Interviewer: The target is a DUF2521 domain-containing protein from Aeribacillus: MNVITDFNERRQEKKLLTERKMLKDLPIRKLKNMIDEWFNPFFQKRFHKTAMEEECVHSAIESFLLGAAYSRFGYYGESMEQANTRCIQEEQELINNLFDNILYLARESNDDFVMESIYLTCQHFIHYWWEEGFLAGKKRYKLKL

The starting minibinder is: MSESEQTVLSLMDEFRDLRDDGDGDSREARRLIARSFLFVSRYADSDDPDFRDLLRELREYAIDFHIELNSN

Designer: Every structure and binding outcome here is a computed prediction, not a measurement.

Interviewer: What does R30->K/L38->Q/R59->K in the binder do to binding?

Designer: Decline, predicted to be large. No reliable bound arrangement emerges. In the parent, our best design so far, binder R30 rests against target H58, L38 against target K32, E53, E54 and V57, and R59 hydrogen-bonds to the backbone of target L23, K24 and L26. No single replacement can be blamed.

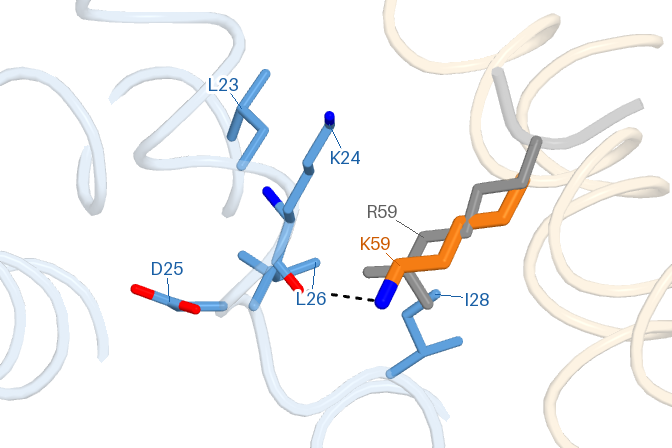
R59->K near target L23, K24 and L26, with the old side chain gray, the new one orange and target residues blue. These views use one predicted model apiece and draw its polar contacts as dashes; a bond that most other predictions lack is treated as absent in the text.

Interviewer: Is S26->R/N70->R affinity-enhancing, affinity-reducing or neutral?

Designer: Affinity-enhancing, the prediction says, so this becomes the parent. Neither position had a steady contact, and 26 still has none. Binder R70 now forms salt bridges with target E19 and E62 and lies against L65. Those acids plausibly outweigh repulsion from target K15 nearby.

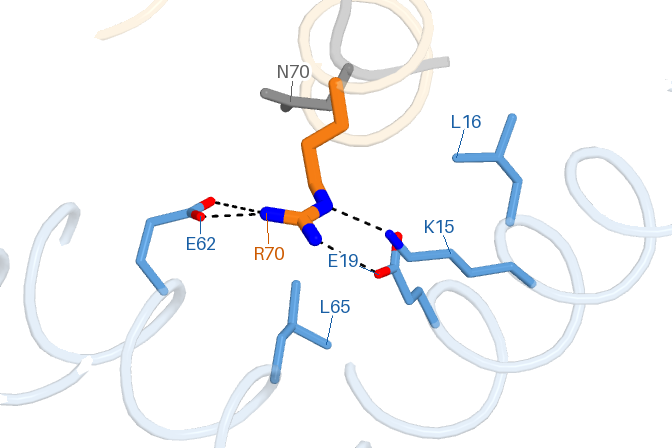
N70->R among target K15, E19, E62 and L65.

Interviewer: How would you characterise R31->I/A34->I/I67->L?

Designer: Severely impaired predicted binding, with no dependable placement on the target. The parent's R31 touches target E54, its A34 sits against target E54 and V57, and its I67 covers target L16, E19 and R20. Extra bulk at 34 may be the trouble, but that is unproven.

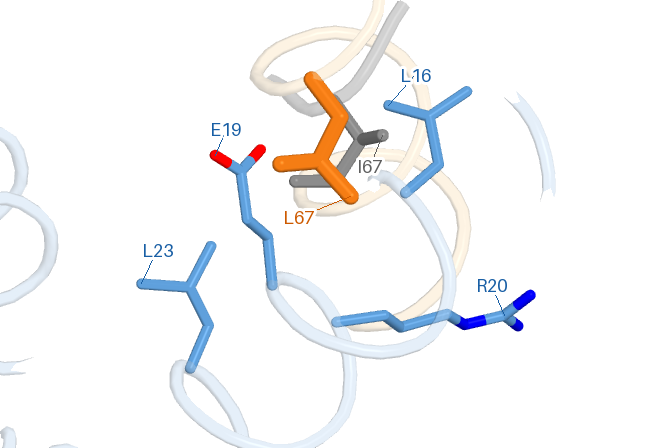
I67->L beside target L16, E19 and R20.

Interviewer: With A34->K/R59->I, should we expect improvement?

Designer: No, expect a steep decline. Binder K34 gains a salt bridge to target E55 and reaches H58, but leaves V57, while binder R30 loses target H58. Binder I59 gives up arginine's backbone hydrogen bonds and only grazes target I28. A new charge pair does not guarantee a better design.

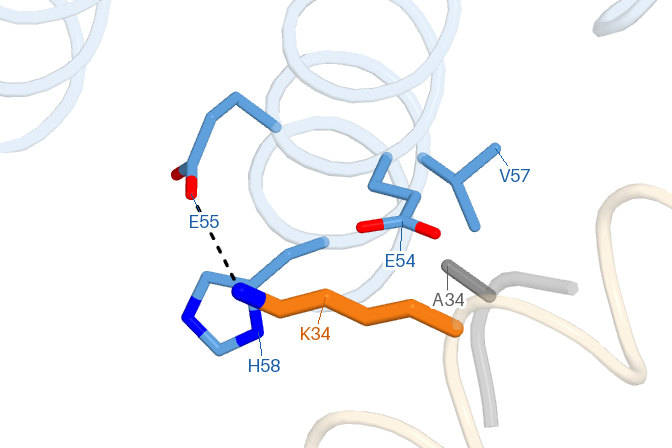
A34->K with target E54, E55, V57 and H58.

Interviewer: How would you sum up R30->H/A34->T?

Designer: A sharp predicted decline. Binder H30 keeps target H58, and T34 keeps target E54 and V57, but binder F37 loses V57. Perhaps branched threonine holds the helices apart where alanine lets them close.

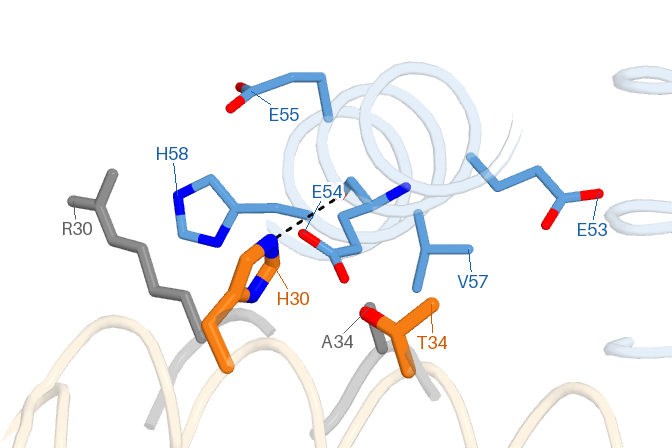
A34->T and R30->H facing target E54, V57 and H58.

Interviewer: How do you classify R30->P/R59->L/R70->F?

Designer: Strongly affinity-reducing, as modelled. Binder F70 trades the salt bridges to target E19 and E62 for contact with H58, and L59 has no steady partner. Binder P30 still meets target H58, though proline can distort a helix. Any of these could contribute.

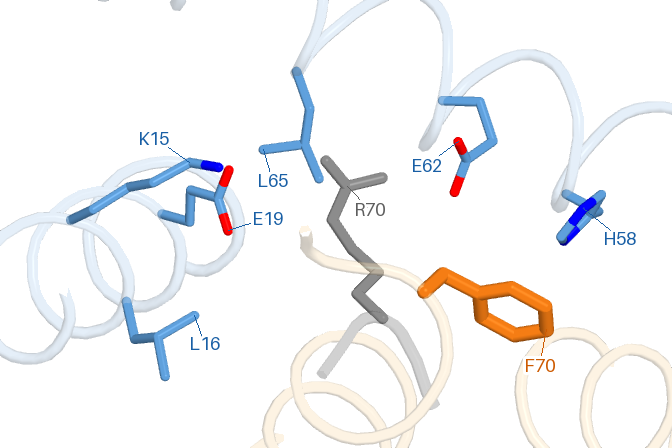
R70->F near target E19, H58 and E62.

Interviewer: What is the binding outcome of H66->F/I67->A/R70->N?

Designer: Heavily impaired, by prediction. Binder F66 spreads across target L23, H58, I61 and L65 but loses histidine's hydrogen bond to E62. Binder A67 hardly reaches target L16, E19 and R20, and N70 offers a hydrogen bond to E19 in place of salt bridges. The added aromatic surface apparently cannot compensate.

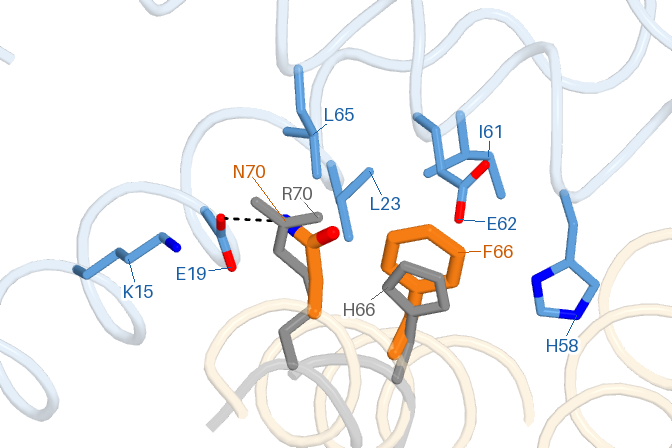
H66->F and R70->N with target E19, L23, I61, E62 and L65.

Interviewer: Would L38->D/R59->Y improve the binder?

Designer: No, expect a large decline. Binder D38 forms a salt bridge with target K32 but abandons E53 and V57, and a carboxylate probably suits that partly hydrophobic, partly acidic spot poorly. Binder Y59 keeps target I28 and the hydrogen bond to L23's backbone, losing those to K24 and L26.

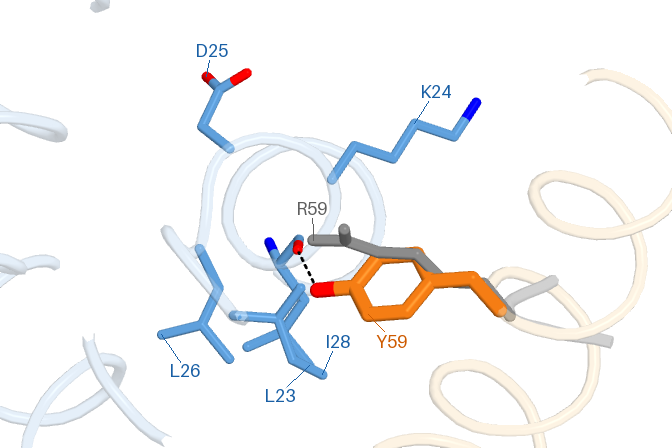
R59->Y beside target L23, K24, L26 and I28.

Interviewer: Your short verdict on L38->F/D45->Q?

Designer: A major predicted decline. Binder F38 retains leucine's partners and adds target I35, while Q45, in a binder loop, touches target R29 without aspartate's salt bridge. The ring may fit badly, or the lost charge may matter; this candidate cannot separate them.

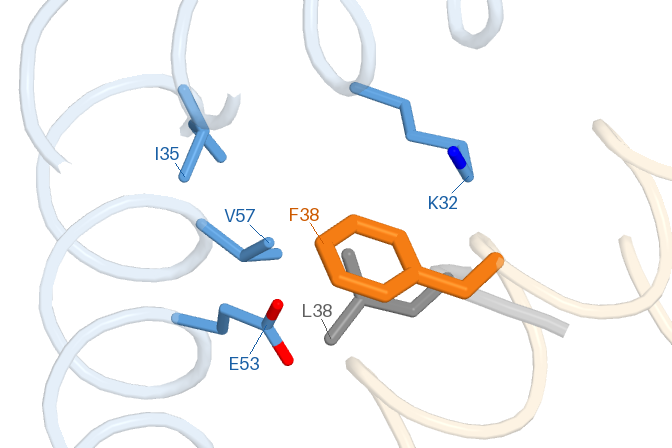
L38->F among target K32, I35, E53 and V57.

Interviewer: Does M12->I/R59->L enhance affinity, reduce it or neither?

Designer: It enhances predicted affinity and becomes the parent. Binder position 12 has no steady contact either way, and L59 merely brushes target I28, so arginine's backbone hydrogen bonds are dispensable here. Binder R30 gains a salt bridge to target E55 and a backbone hydrogen bond to H58, which binder I33 also meets. Those gains appeared with H66->F/I67->A/R70->N too, so contacts alone don't explain the result.

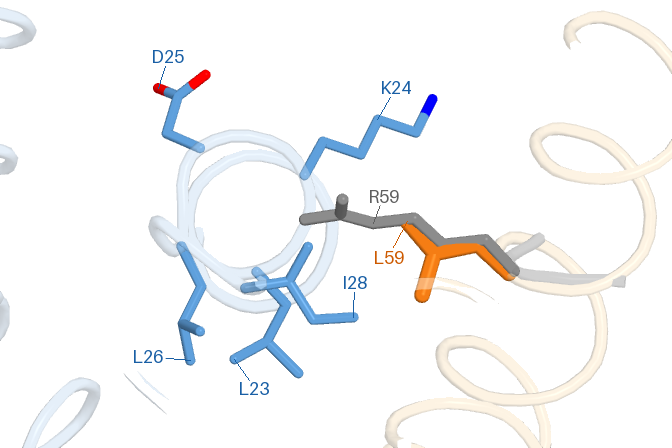
R59->L near target L23, K24, L26 and I28.

Interviewer: How do you characterise S41->G/R70->K?

Designer: Essentially unchanged predicted binding, so the parent stays. Binder K70 preserves the salt bridges to target E19 and E62 while losing L65, suggesting that charge matters most there. Binder G41 only skims target I28 and K32, where serine rested.

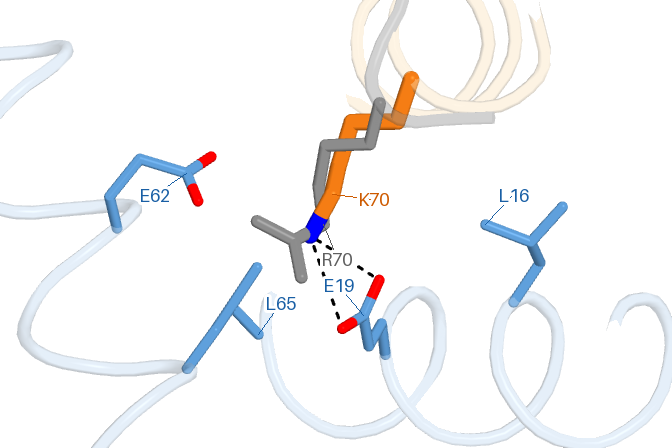
R70->K with target E19, E62 and L65.

Interviewer: If we introduce A34->V/S71->D, is improvement likely?

Designer: No, expect a big drop. Binder V34 still meets target E54 and V57, but binder F37 loses V57, as with threonine, and I33 loses target H58. That again suggests crowding. Binder D71 also slips from target L16, a hydrophobic partner ill-suited to a charge.

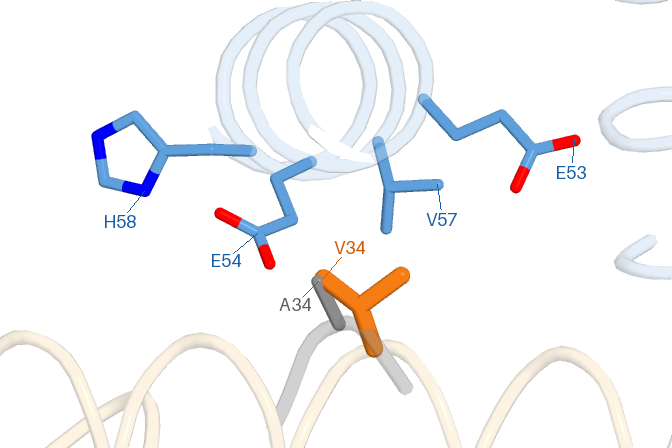
A34->V facing target E54, V57 and H58.

Interviewer: Briefly, the consequence of R27->D/R42->K/S71->A?

Designer: Improvement, as predicted, making this the parent. Binder A71 keeps target L16, a sensible partner for a methyl group. Binder K42 lies along target K32, whereas arginine scarcely reached R29, and position 27 still has no steady contact. Binder F37 adds target L31, and S41 hydrogen-bonds to the backbone of target I28 and K32. The credit cannot be divided.

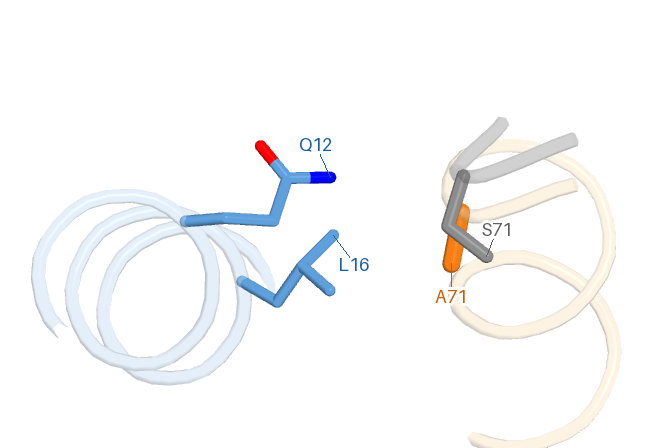
S71->A near target Q12 and L16.

Interviewer: Which class does R31->S/V40->I/S41->G fall into?

Designer: Neutral in the prediction. Binder S31 hydrogen-bonds to target E54, which arginine leaned on, and I40 keeps target I28. Binder G41 exchanges serine's contacts for a backbone hydrogen bond to target R29. Contacts with target L31 and K32 fade while binder E60 pairs with target K24, perhaps balancing out.

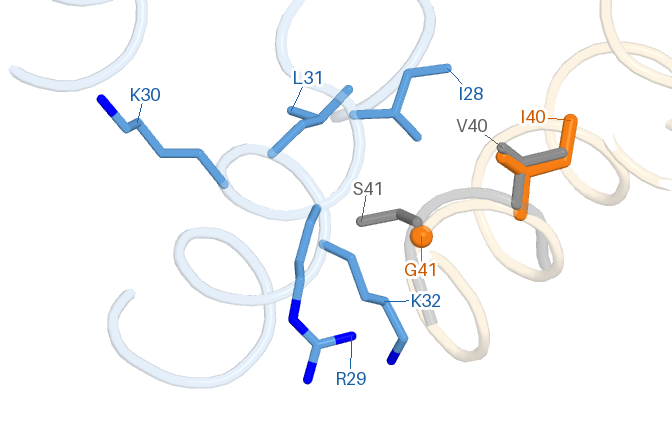
S41->G and V40->I beside target I28, R29 and K32.

Interviewer: What happens to binding with K42->R/R70->N?

Designer: It is predicted to be impaired. Binder N70 loses the salt bridges and is left just grazing target E62. Binder R42 lets go of target K32, and S41's hydrogen bonds disappear. This fits a need for positive charge at 70, although 42 could contribute.

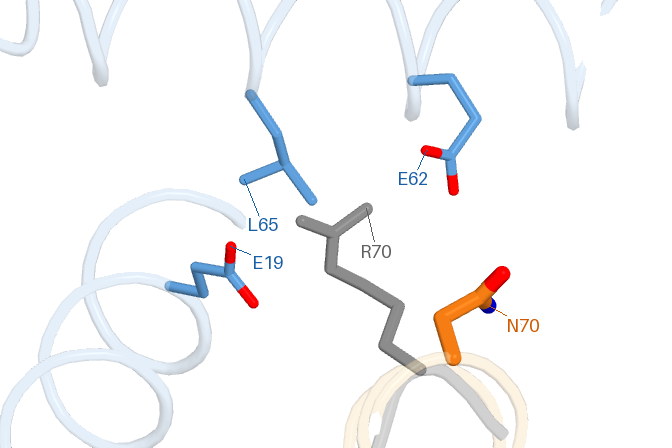
R70->N near target E19, E62 and L65.

Interviewer: Should R35->K/Y61->H help?

Designer: No, expect no meaningful change. Binder R35 had only a glancing contact with target E54, K35 has no steady one, and binder position 61 stays clear of the target. There seems little to gain or lose.

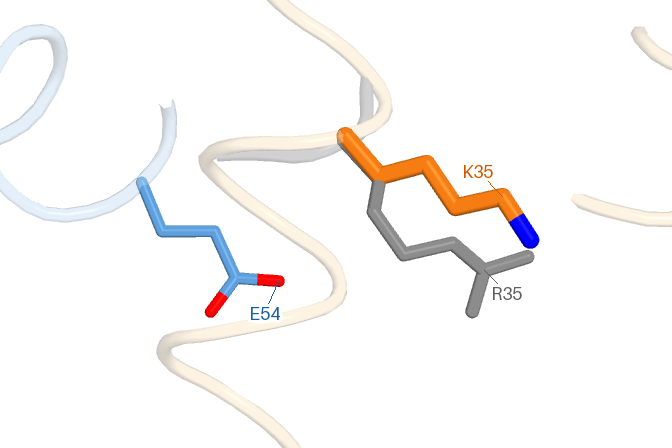
R35->K near target E54.

Interviewer: And A34->S/R35->K/H66->N?

Designer: Decline, by prediction. Binder S34 keeps its partners and adds a hydrogen bond to target E54's backbone, yet R30 loses its polar links to target E55 and H58. Binder N66 leaves target I61 and E62 for L23. Since K35 remains marginal and was tolerated before, 34 or 66 is the likelier cause.

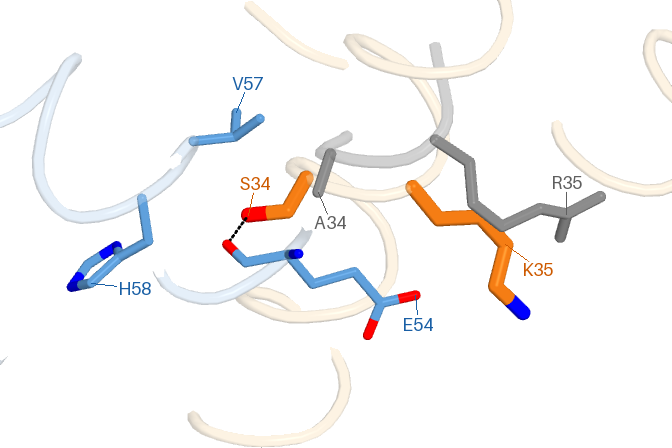
A34->S and R35->K facing target E54, V57 and H58.

Interviewer: How would you classify D17->A/R31->S?

Designer: Neutral for predicted affinity. Binder position 17 has no steady contact before or after, and S31 again replaces arginine's contact with a hydrogen bond to target E54. Either arrangement seems adequate.

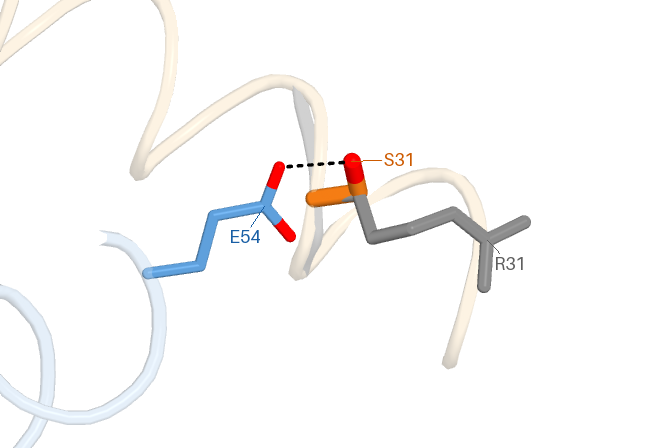
R31->S beside target E54.

Interviewer: How does binding fare with R30->T/A34->H/L59->V?

Designer: It is predicted to be greatly impaired, with no trustworthy bound structure. Threonine lacks binder R30's charge for target E55, and histidine may crowd A34's spot against target E54 and V57. Binder L59 hardly met target I28, but valine's role cannot be separated out.

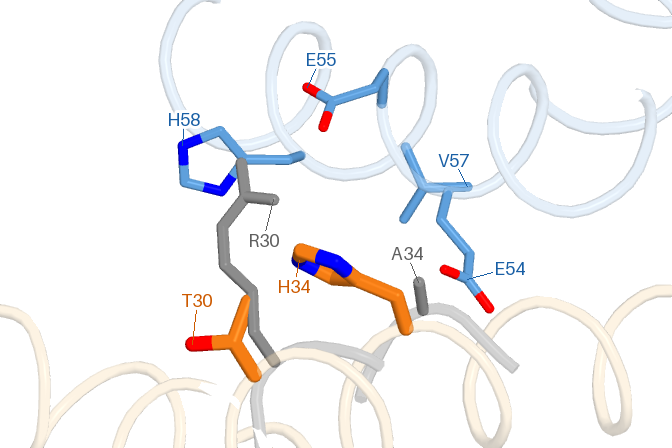
A34->H and R30->T near target E54, E55, V57 and H58.

Interviewer: Which design is best overall?

Designer: The one carrying S26->R/N70->R, M12->I/R59->L and R27->D/R42->K/S71->A. It is predicted to be far better than the start, with a confidently modelled interface: MSESEQTVLSLIDEFRDLRDDGDGDRDEARRLIARSFLFVSKYADSDDPDFRDLLRELLEYAIDFHIELRAN

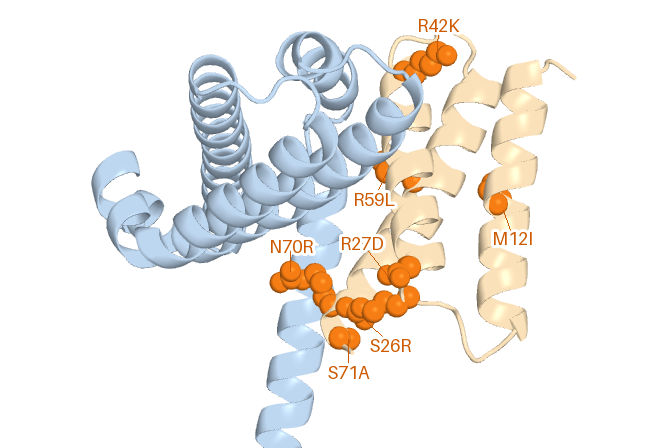
The final complex, with the target pale blue, the binder pale orange and side chains that differ from the start as orange spheres.

Interviewer: What does this target want from a binder?

Designer: The predictions favor an interface carried by the binder's second and third helices, with close hydrophobic contact flanked by complementary charges. On the second, they favor alanine at 34 against target E54 and V57, phenylalanine at 37 across target I28, L31, V57 and I61, and leucine at 38 by target K32, E53 and V57. Binder R30 pairs with target E55, and D45 in the following loop with target R29.

On the third, they favor arginine or lysine at 70 for target E19 and E62, isoleucines at 63 and 67 along the target's L16 to K24 stretch, and histidine at 66 by target I61 and E62. Binder D64 pairs with target R20, and a small, uncharged residue at 71 suits target L16. Binder positions 31, 35, 40 and 41 tolerate the replacements seen in neutral candidates, and 59 need not be arginine.

The predictions argue against enlarging 34, replacing R30 or L38, and removing the charge at 70. Replacements always came in groups, so these preferences are inferences, and extra contacts alone are a poor guide to a better design.